The target was holo-[acyl-carrier-protein] synthase from Deinococcus deserti.

Target sequence: MIVAVGHDLIEIERIRRMLLREGPRAQKLFAPCELEYAARLSDPTPSLAARFAAKEAFQKVWPRPHGWRDVWVERERTPDGPFPFTPPVLGFTETIAEEMRERGWVAHLTLTHTKEHASAVVVLEER

Starting nanobody (VHH), numbered sequentially along the chain: EVQLVESGGGLVQAGGSLRLSCVASGISYGLYFMAWYRQPPGNERDWVATISSDGTDYADSVKGRFTVSRDNAKNTLYLQMNSLEPEDTATYYCWDLSRMIWGQGTLVTVSS

Predicted complex (target, then binder):
């Protein structure tokens, strides 16, 4: 049963200006794994913009206040597989993960971007 | 290994000018999204100026006095600082967003 659907769309250039003008403060919005993944790319901004959109999309479905680093996008390395990384999934602090288990909720994530925009959809499902 | 090295800092009297340089080495593509920051003594780094494909932008405190520019043939970012004030005293850093690295900094001291 679908509990909620969240979506966010953001201009990549808005995120680029934020990262350039806010520097270390803007980087604190992201989990270390998000920054590490983005740093492997020649242009980290589209990836970080998509992750920002994912956090915003999750904020729209989650019923409790939480911090920017309490939810993140993660990808696992798959050196033995046909692709270097798994598809992106949401990671959570133990507080959020525990509540999800208690309610029987799972979160589904998809991300995409063009040259100009990044988008994320989060679907919260009760199993 | 990519490195950014700032230079051109020093002691200058109020009302004077300095031109800072930030030279990139070990890069395979040009300086695309760059910023200048400064860290006054005992304070956090503050944003000063940005240069990108869409142009330049400046903090209100430096508008009209400072000009950021770049020369990708030389892999160099510049900050022209005019009409310097004692409040401009800081260590100045360049920031390369594309590579997510900082320079080592250059000290600017403006005496009254």
């Amino acid at each position: 049963m679908i509990v909620a659907v969240g979506h966010d769309l953001i201009e990549i250039e808005r995120i680029r200006r934020m990262l350039l003008r806010e520097g270390p403060r803007a980087q604190k919005l992201f989990a270390p794994c998000e920054l590490e993944y983005a740093a492997r790319l020649s242009d980290p901004t589209p990836s970080l913009a998509a992750r920002f959109a994912a956090k915003e999309a999750f904020q729209k479905v989650w019923p409790r206040p939480h911090g920017w680093r309490d939810v993140w996008v993660e990808r696992e390395r798959t050196p033995d597989g046909p692709f270097p990384f798994t598809p992106p999934v949401l990671g959570f602090t133990e507080t959020i993960a525990e509540e999800m288990r208690e309610r029987g909720w799972v979160a589904h994530l998809t991300l995409t971007h063009t040259k100009e925009h990044a988008s994320a959809v989060v679907v919260l499902e009760e199993r | 290994e990519v490195q950014l090295v700032e230079s051109g800092g020093g002691l200058v009297q109020a009302g004077g000018s300095l031109r800072l340089s930030c030279v990139a080495s070990g890069i395979s593509y040009g300086l695309y999204f760059m910023a200048w920051y400064r860290q006054p003594p005992g304070n956090e780094r503050d944003w000063v100026a940005t240069i990108s494909s869409d142009g330049t932008d400046y903090a209100d405190s430096v508008k009209g006095r400072f000009t950021v520019s770049r020369d990708n043939a030389k892999n160099t970012l510049y900050l022209q600082m005019n009409s310097l004030e004692p409040e401009d005293t800081a260590t100045y850093y360049c920031w390369d967003l594309s590579r997510m690295i900082w320079g080592q900094g250059t000290l600017v001291t403006v005496s009254s």

All structures and binding effects described here were inferred by computation, and none was observed experimentally.

The first trial made the mutation p.Ala35Met in CDR1, and the binder was expected to bind far less tightly than the starting design. Ala35 had only grazed target Leu20, and with methionine the complex could not be modelled reliably. The longer side chain may have lacked room. The starting design remained the current lead.

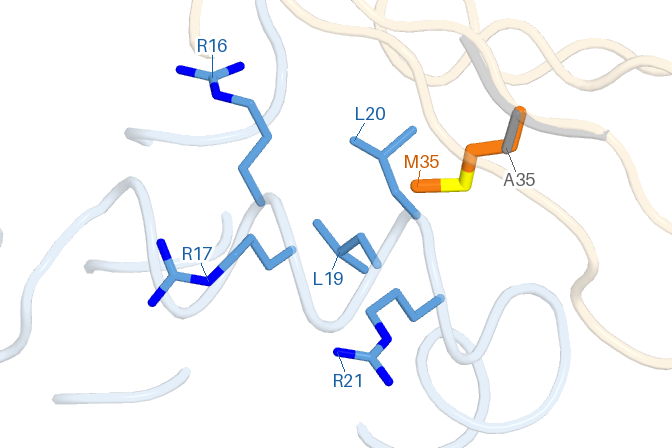
Close-up of p.Ala35Met laid onto the earlier design's pose, with the old side chain gray, the new one orange and target Arg16, Arg17, Leu19, Leu20 and Arg21 blue. In every panel, a dashed line is a polar contact in that particular model; the text counts only contacts that most of the models share.

The variant with p.Asp57Glu in CDR2 and p.Ser98Asn in CDR3 showed a predicted affinity gain and became the current lead. Asp57 had formed a salt bridge with target Arg21, whereas the longer Glu57 paired with Arg17. Ser98 had skimmed target Leu41, Ser42 and Pro44, while Asn98 hydrogen-bonded to the Ser42 backbone and rested against Pro44. Binder Met100 also picked up target Ala38. Either mutation could have supplied the gain.

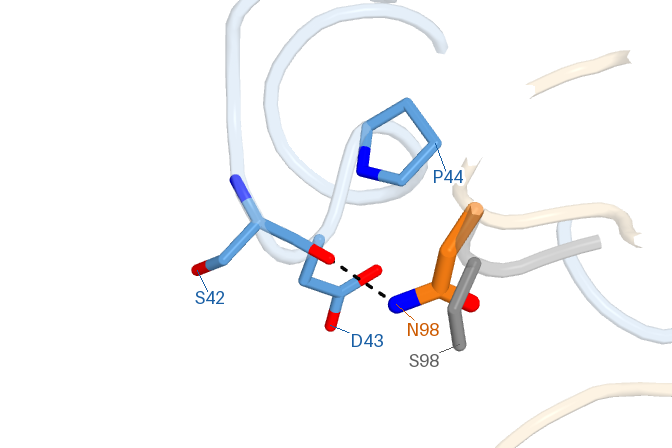
Close-up of p.Ser98Asn with target Ser42, Asp43 and Pro44.

Swapping in p.Phe33Asn in CDR1 and p.Asp54Gly in CDR2 gave a stronger predicted binder, and both were carried forward. Asn33 lay against target Arg16 and Leu20, as phenylalanine had. Gly54 made no lasting contact, but it removed a carboxylate from beside target Glu13, plausibly relieving repulsion. Binder Glu57 now also bridged to target Arg21, and binder Trp95 and Leu97 gained packing on target Leu20 and Arg16, respectively. The mutations were not tested separately.

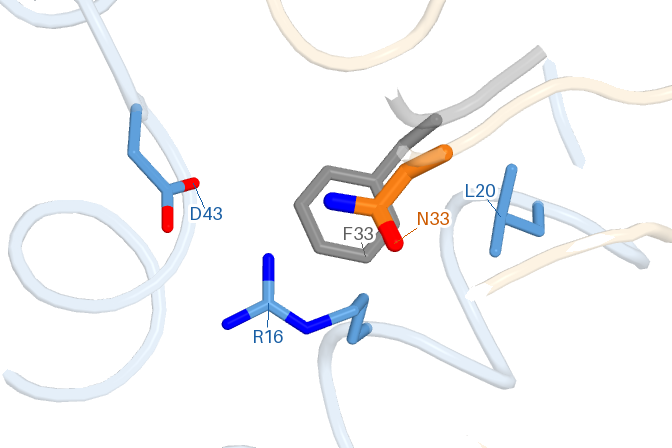
Close-up of p.Phe33Asn with target Arg16, Leu20 and Asp43.

With p.Ser53His in CDR2 and p.Trp95Met in CDR3, the target was predicted to be engaged far worse than by the current lead. Ser53 had only brushed target Glu13, while Trp95 had lain against Leu20. The variant had no dependable binding geometry and was dropped. Losing the broad indole surface was a plausible cause, though the histidine may have contributed.

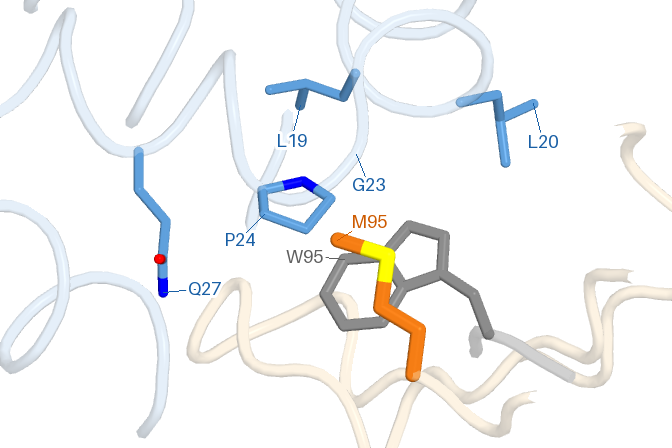
Close-up of p.Trp95Met with target Leu19, Leu20, Gly23, Pro24 and Gln27.

With p.Asn33Leu and p.Trp95Lys, the binder was expected to bind far less tightly, and the pair was rejected. Both original residues had contacted target Leu20, with Asn33 also meeting Arg16, and no reliable complex emerged without them. Lysine would have put a charge beside a hydrophobic side chain on an already arginine-rich surface, although its effect could not be separated from that of Leu33.

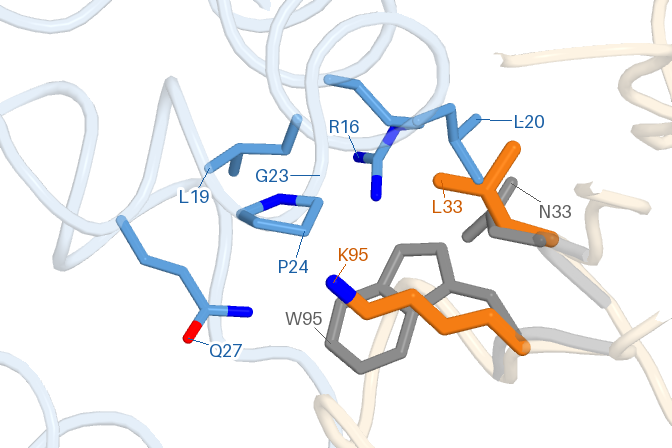
Close-up of p.Asn33Leu and p.Trp95Lys laid onto the earlier design's pose, with target Arg16, Leu19, Leu20, Gly23, Pro24 and Gln27.

The CDR3 variant p.Leu97Ile showed a large predicted affinity loss and was discarded. Leucine had packed against target Arg16, Leu19 and Leu20, and isoleucine kept only Leu19 and Leu20. Binder Asn98 gained contact with target Pro44, but binder Asn33 lost Arg16 and Leu20, and Met100 lost Ala39. Since the two side chains are isomers, shape probably mattered here as well as hydrophobicity.

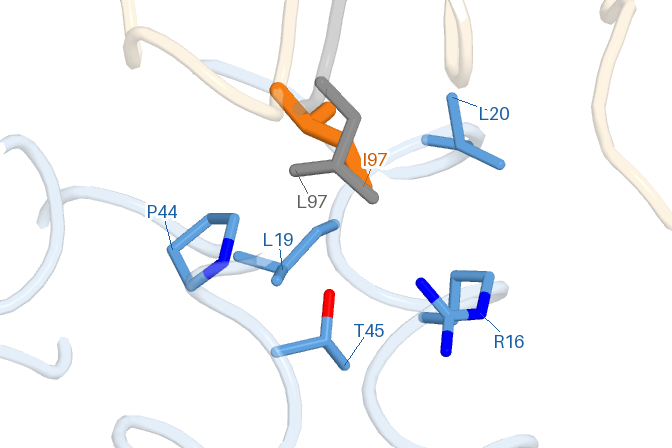
Close-up of p.Leu97Ile with target Arg16, Leu19, Leu20, Pro44 and Thr45.

Swapping in p.Glu57Gln gave a weaker predicted binder, so glutamate stayed. Glu57 had lain along target Arg17 and formed salt bridges with Arg17 and Arg21, which the neutral glutamine hardly reached. A new contact between binder Met100 and target Leu35 did not compensate. With side-chain size nearly unchanged, the result pointed to the negative charge.

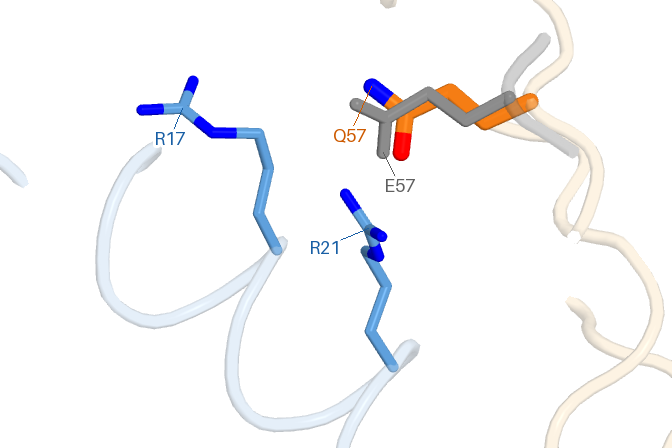
Close-up of p.Glu57Gln with target Arg17 and Arg21.

With p.Glu57Phe in place, the modelled engagement was worse than that of the current lead, which was retained. The salt bridges to target Arg17 and Arg21 vanished, and although aromatic rings can stack on arginine, Phe57 found no stable partner. Binder Tyr29 gained packing on target Ser42, but the result again suggested that position 57 needed an acid.

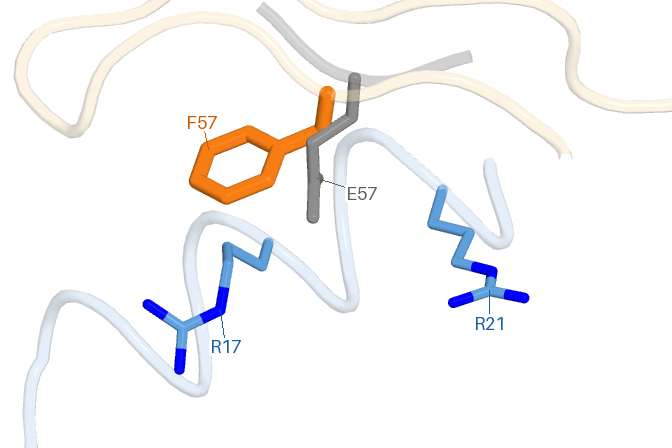
Close-up of p.Glu57Phe with target Arg17 and Arg21.

With p.Met34Phe in CDR1 and p.Asn98Gln, the binder was expected to bind far less tightly, and neither was kept. Position 34 only grazed target Leu20 before and after. Gln98 lost the hydrogen bond to the target Ser42 backbone and merely skimmed that region, perhaps because its amide reached too far. Binder Asn33 and Leu97 both lost target Arg16, despite new contacts from Trp95 to target Gly23 and Met100 to target Leu35. The bulkier Phe34 might also have disturbed the nanobody's core.

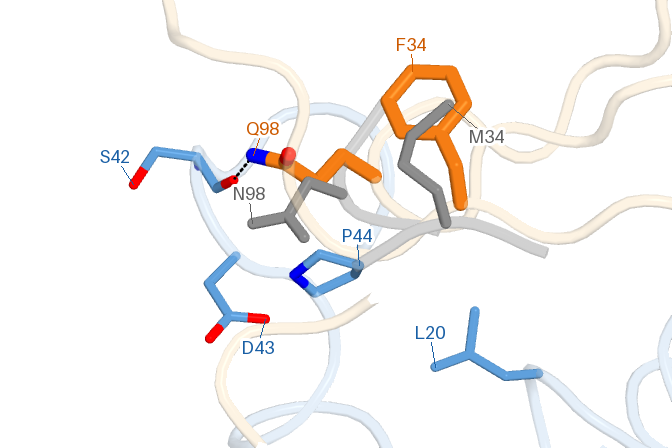
Close-up of p.Asn98Gln and p.Met34Phe with target Leu20, Ser42, Asp43 and Pro44.

The variant with p.Ser53Asp and p.Leu97Phe showed a large predicted affinity loss and was set aside. No credible bound arrangement was found. Aspartate put a negative charge where serine had brushed target Glu13, and phenylalanine put a rigid ring where leucine had fitted against target Arg16, Leu19 and Leu20. Repulsion or crowding could have been responsible.

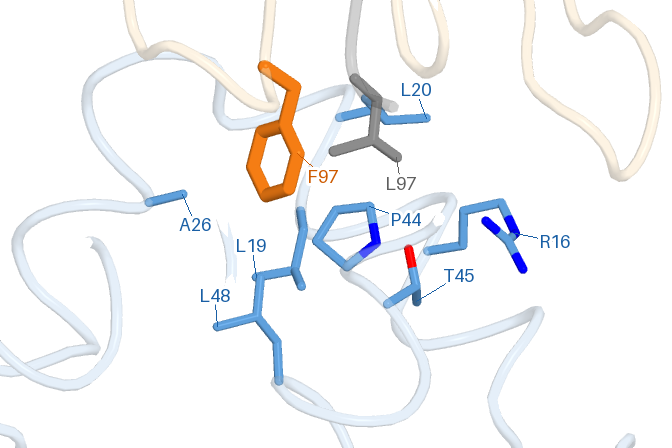
Close-up of p.Leu97Phe with target Arg16, Leu19, Leu20, Ala26, Pro44, Thr45 and Leu48.

Swapping in p.Tyr32Lys in CDR1 gave a stronger predicted binder, which became the current lead. Neither tyrosine nor lysine held a persistent contact with the target, so direct contacts did not explain the gain. Nearby binder Tyr29 gained packing on target Ser42, which may have reflected a shift in the loop.

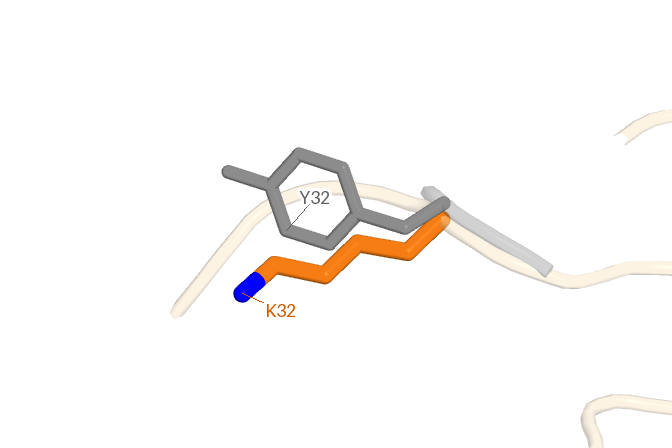
Close-up of p.Tyr32Lys, with no target residue near enough to be drawn.

With p.Leu97Pro in place, the target was predicted to be engaged worse than by the current lead, and leucine was kept. Proline preserved the packing on target Leu19 and Leu20, but binder Tyr29 lost its hydrogen bond to target Ser42, and binder Glu57 lost its Arg17 packing and Arg21 salt bridge. Binder Trp95, Asn98 and Met100 gained target Gly23, Pro44 and Ala26, respectively. The altered shape at position 97 seemed to have reseated the binder.

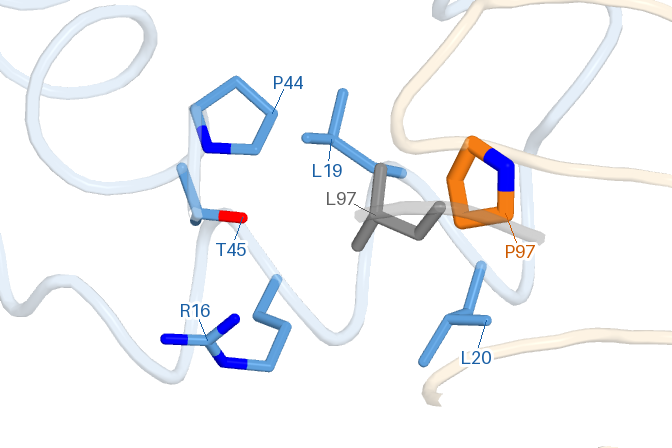
Close-up of p.Leu97Pro with target Arg16, Leu19, Leu20, Pro44 and Thr45.

With p.Ala35Leu and p.Leu97Glu, the binder was expected to bind far less tightly, and the current lead stood. The complex could not be placed with any certainty. Leu35 added bulk where alanine had sat at the edge of target Leu20, echoing the methionine trial. Glu97 replaced a hydrophobic partner of target Leu19 and Leu20 with a charge that would be costly to bury. Either might have sufficed.

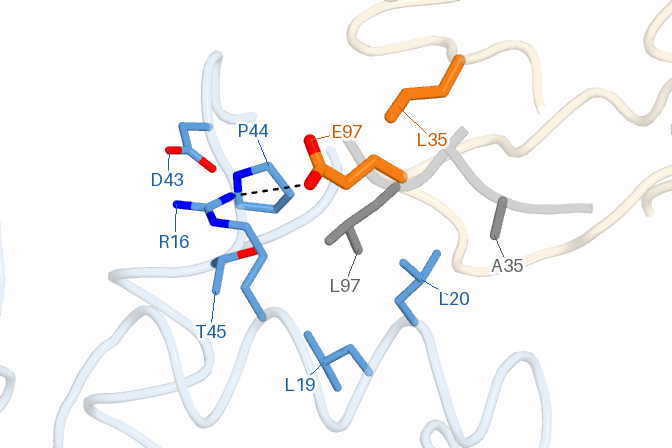
Close-up of p.Leu97Glu and p.Ala35Leu with target Arg16, Leu19, Leu20, Asp43, Pro44 and Thr45.

The variant with p.Leu97Tyr and p.Asn98Asp showed a large predicted affinity loss and was not adopted. Tyr97 kept target Leu19 and Leu20, extended to Pro44 and Thr45, and hydrogen-bonded to Thr45. Asp98, however, gave up the bond to the target Ser42 backbone and placed its charge near target Asp43. Binder Trp95 gained target Gly23, but Tyr29 lost its hold on Ser42 and Glu57 its packing on Arg17. Charge repulsion and displacement by the larger ring were both plausible causes.

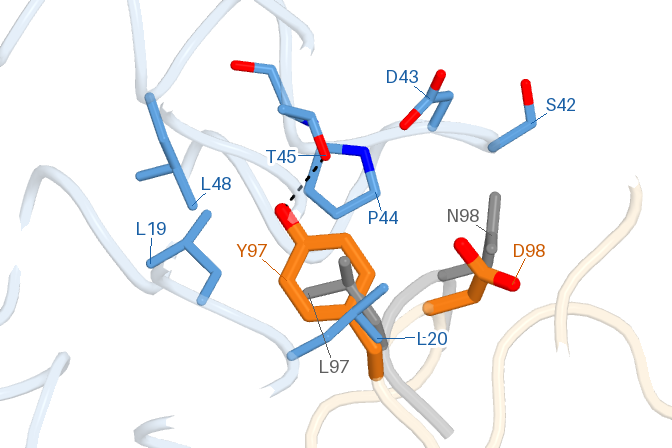
Close-up of p.Leu97Tyr and p.Asn98Asp with target Leu19, Leu20, Ser42, Asp43, Pro44, Thr45 and Leu48.

Swapping in p.Ser28Val in CDR1 and p.Ser53Asp left predicted binding about level with the current lead, which was retained. Neither position had a sustained target contact before or after, although binder Tyr29 lost its hydrogen bond and packing with target Ser42. The tolerance of Asp53 here suggested that Phe97 had driven the earlier loss, though the backgrounds differed.

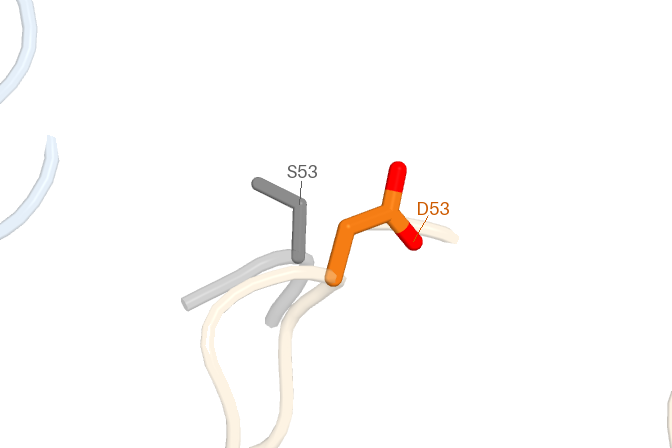
Close-up of p.Ser53Asp, with no target residue near enough to be drawn.

With p.Tyr29His in CDR1 and p.Leu97Ile, the modelled engagement was worse than that of the current lead, and both were dropped. The shorter His29 only brushed target Ser42, where tyrosine had packed and bonded to the backbone. Ile97 kept target Leu19 and Leu20. Binder Trp95 traded target Leu20 for Gly23, Met100 traded Ala38 for Leu48, Trp102 gained Gly23, and Glu57 lost its Arg17 packing. Isoleucine had already been unfavorable alone, so the histidine's share was unclear.

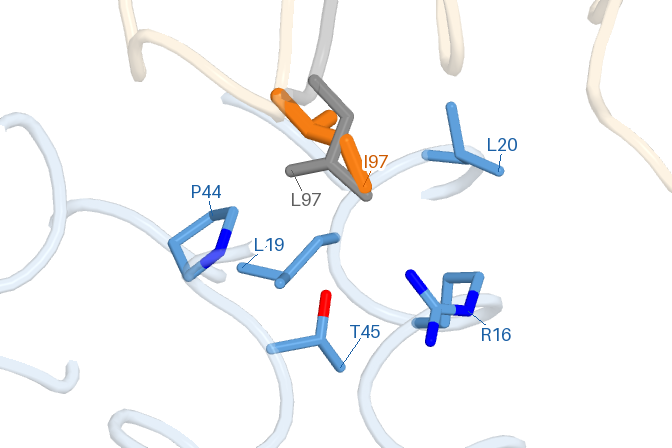
Close-up of p.Leu97Ile with target Arg16, Leu19, Leu20, Pro44 and Thr45.

The best design overall carried p.Tyr32Lys, p.Phe33Asn, p.Asp54Gly, p.Asp57Glu and p.Ser98Asn. It was predicted to bind far better than the starting design, with a confidently modelled interface.

Final sequence: EVQLVESGGGLVQAGGSLRLSCVASGISYGLKNMAWYRQPPGNERDWVATISSGGTEYADSVKGRFTVSRDNAKNTLYLQMNSLEPEDTATYYCWDLNRMIWGQGTLVTVSS

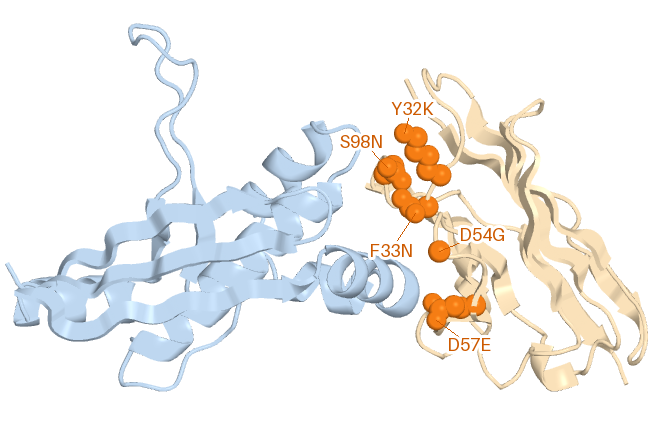
The whole final complex, with the target pale blue, the binder pale orange and the side chains that differ from the start as orange spheres.

The predictions favored a close, largely hydrophobic fit around target Leu19 and Leu20, supplied by binder Leu97 and Trp95 with Asn33 and Thr50 alongside. They also favored an acid at binder position 57 facing target Arg17 and Arg21, and a short neutral amide at 98 bonding to the target Ser42 backbone. Tyr29 held that same loop, though its contacts appeared less critical.

Several binder residues in the final interface were never varied. Tyr37 hydrogen-bonded to the target backbone from Leu20 to Gly23, Glu44 paired with Arg25, Trp47 lay against Arg21, Trp102 met Pro24, and Met100 covered Ala38, Ala39 and Pro44.

The predictions disfavored extra bulk at binder position 35, loss of the charge at 57, and every tested replacement of Leu97, even isoleucine. On the weaker evidence of paired mutations, they also argued against replacing Trp95, lengthening the side chain at 98, or placing an acid at 54 or 98, near target Glu13 and Asp43.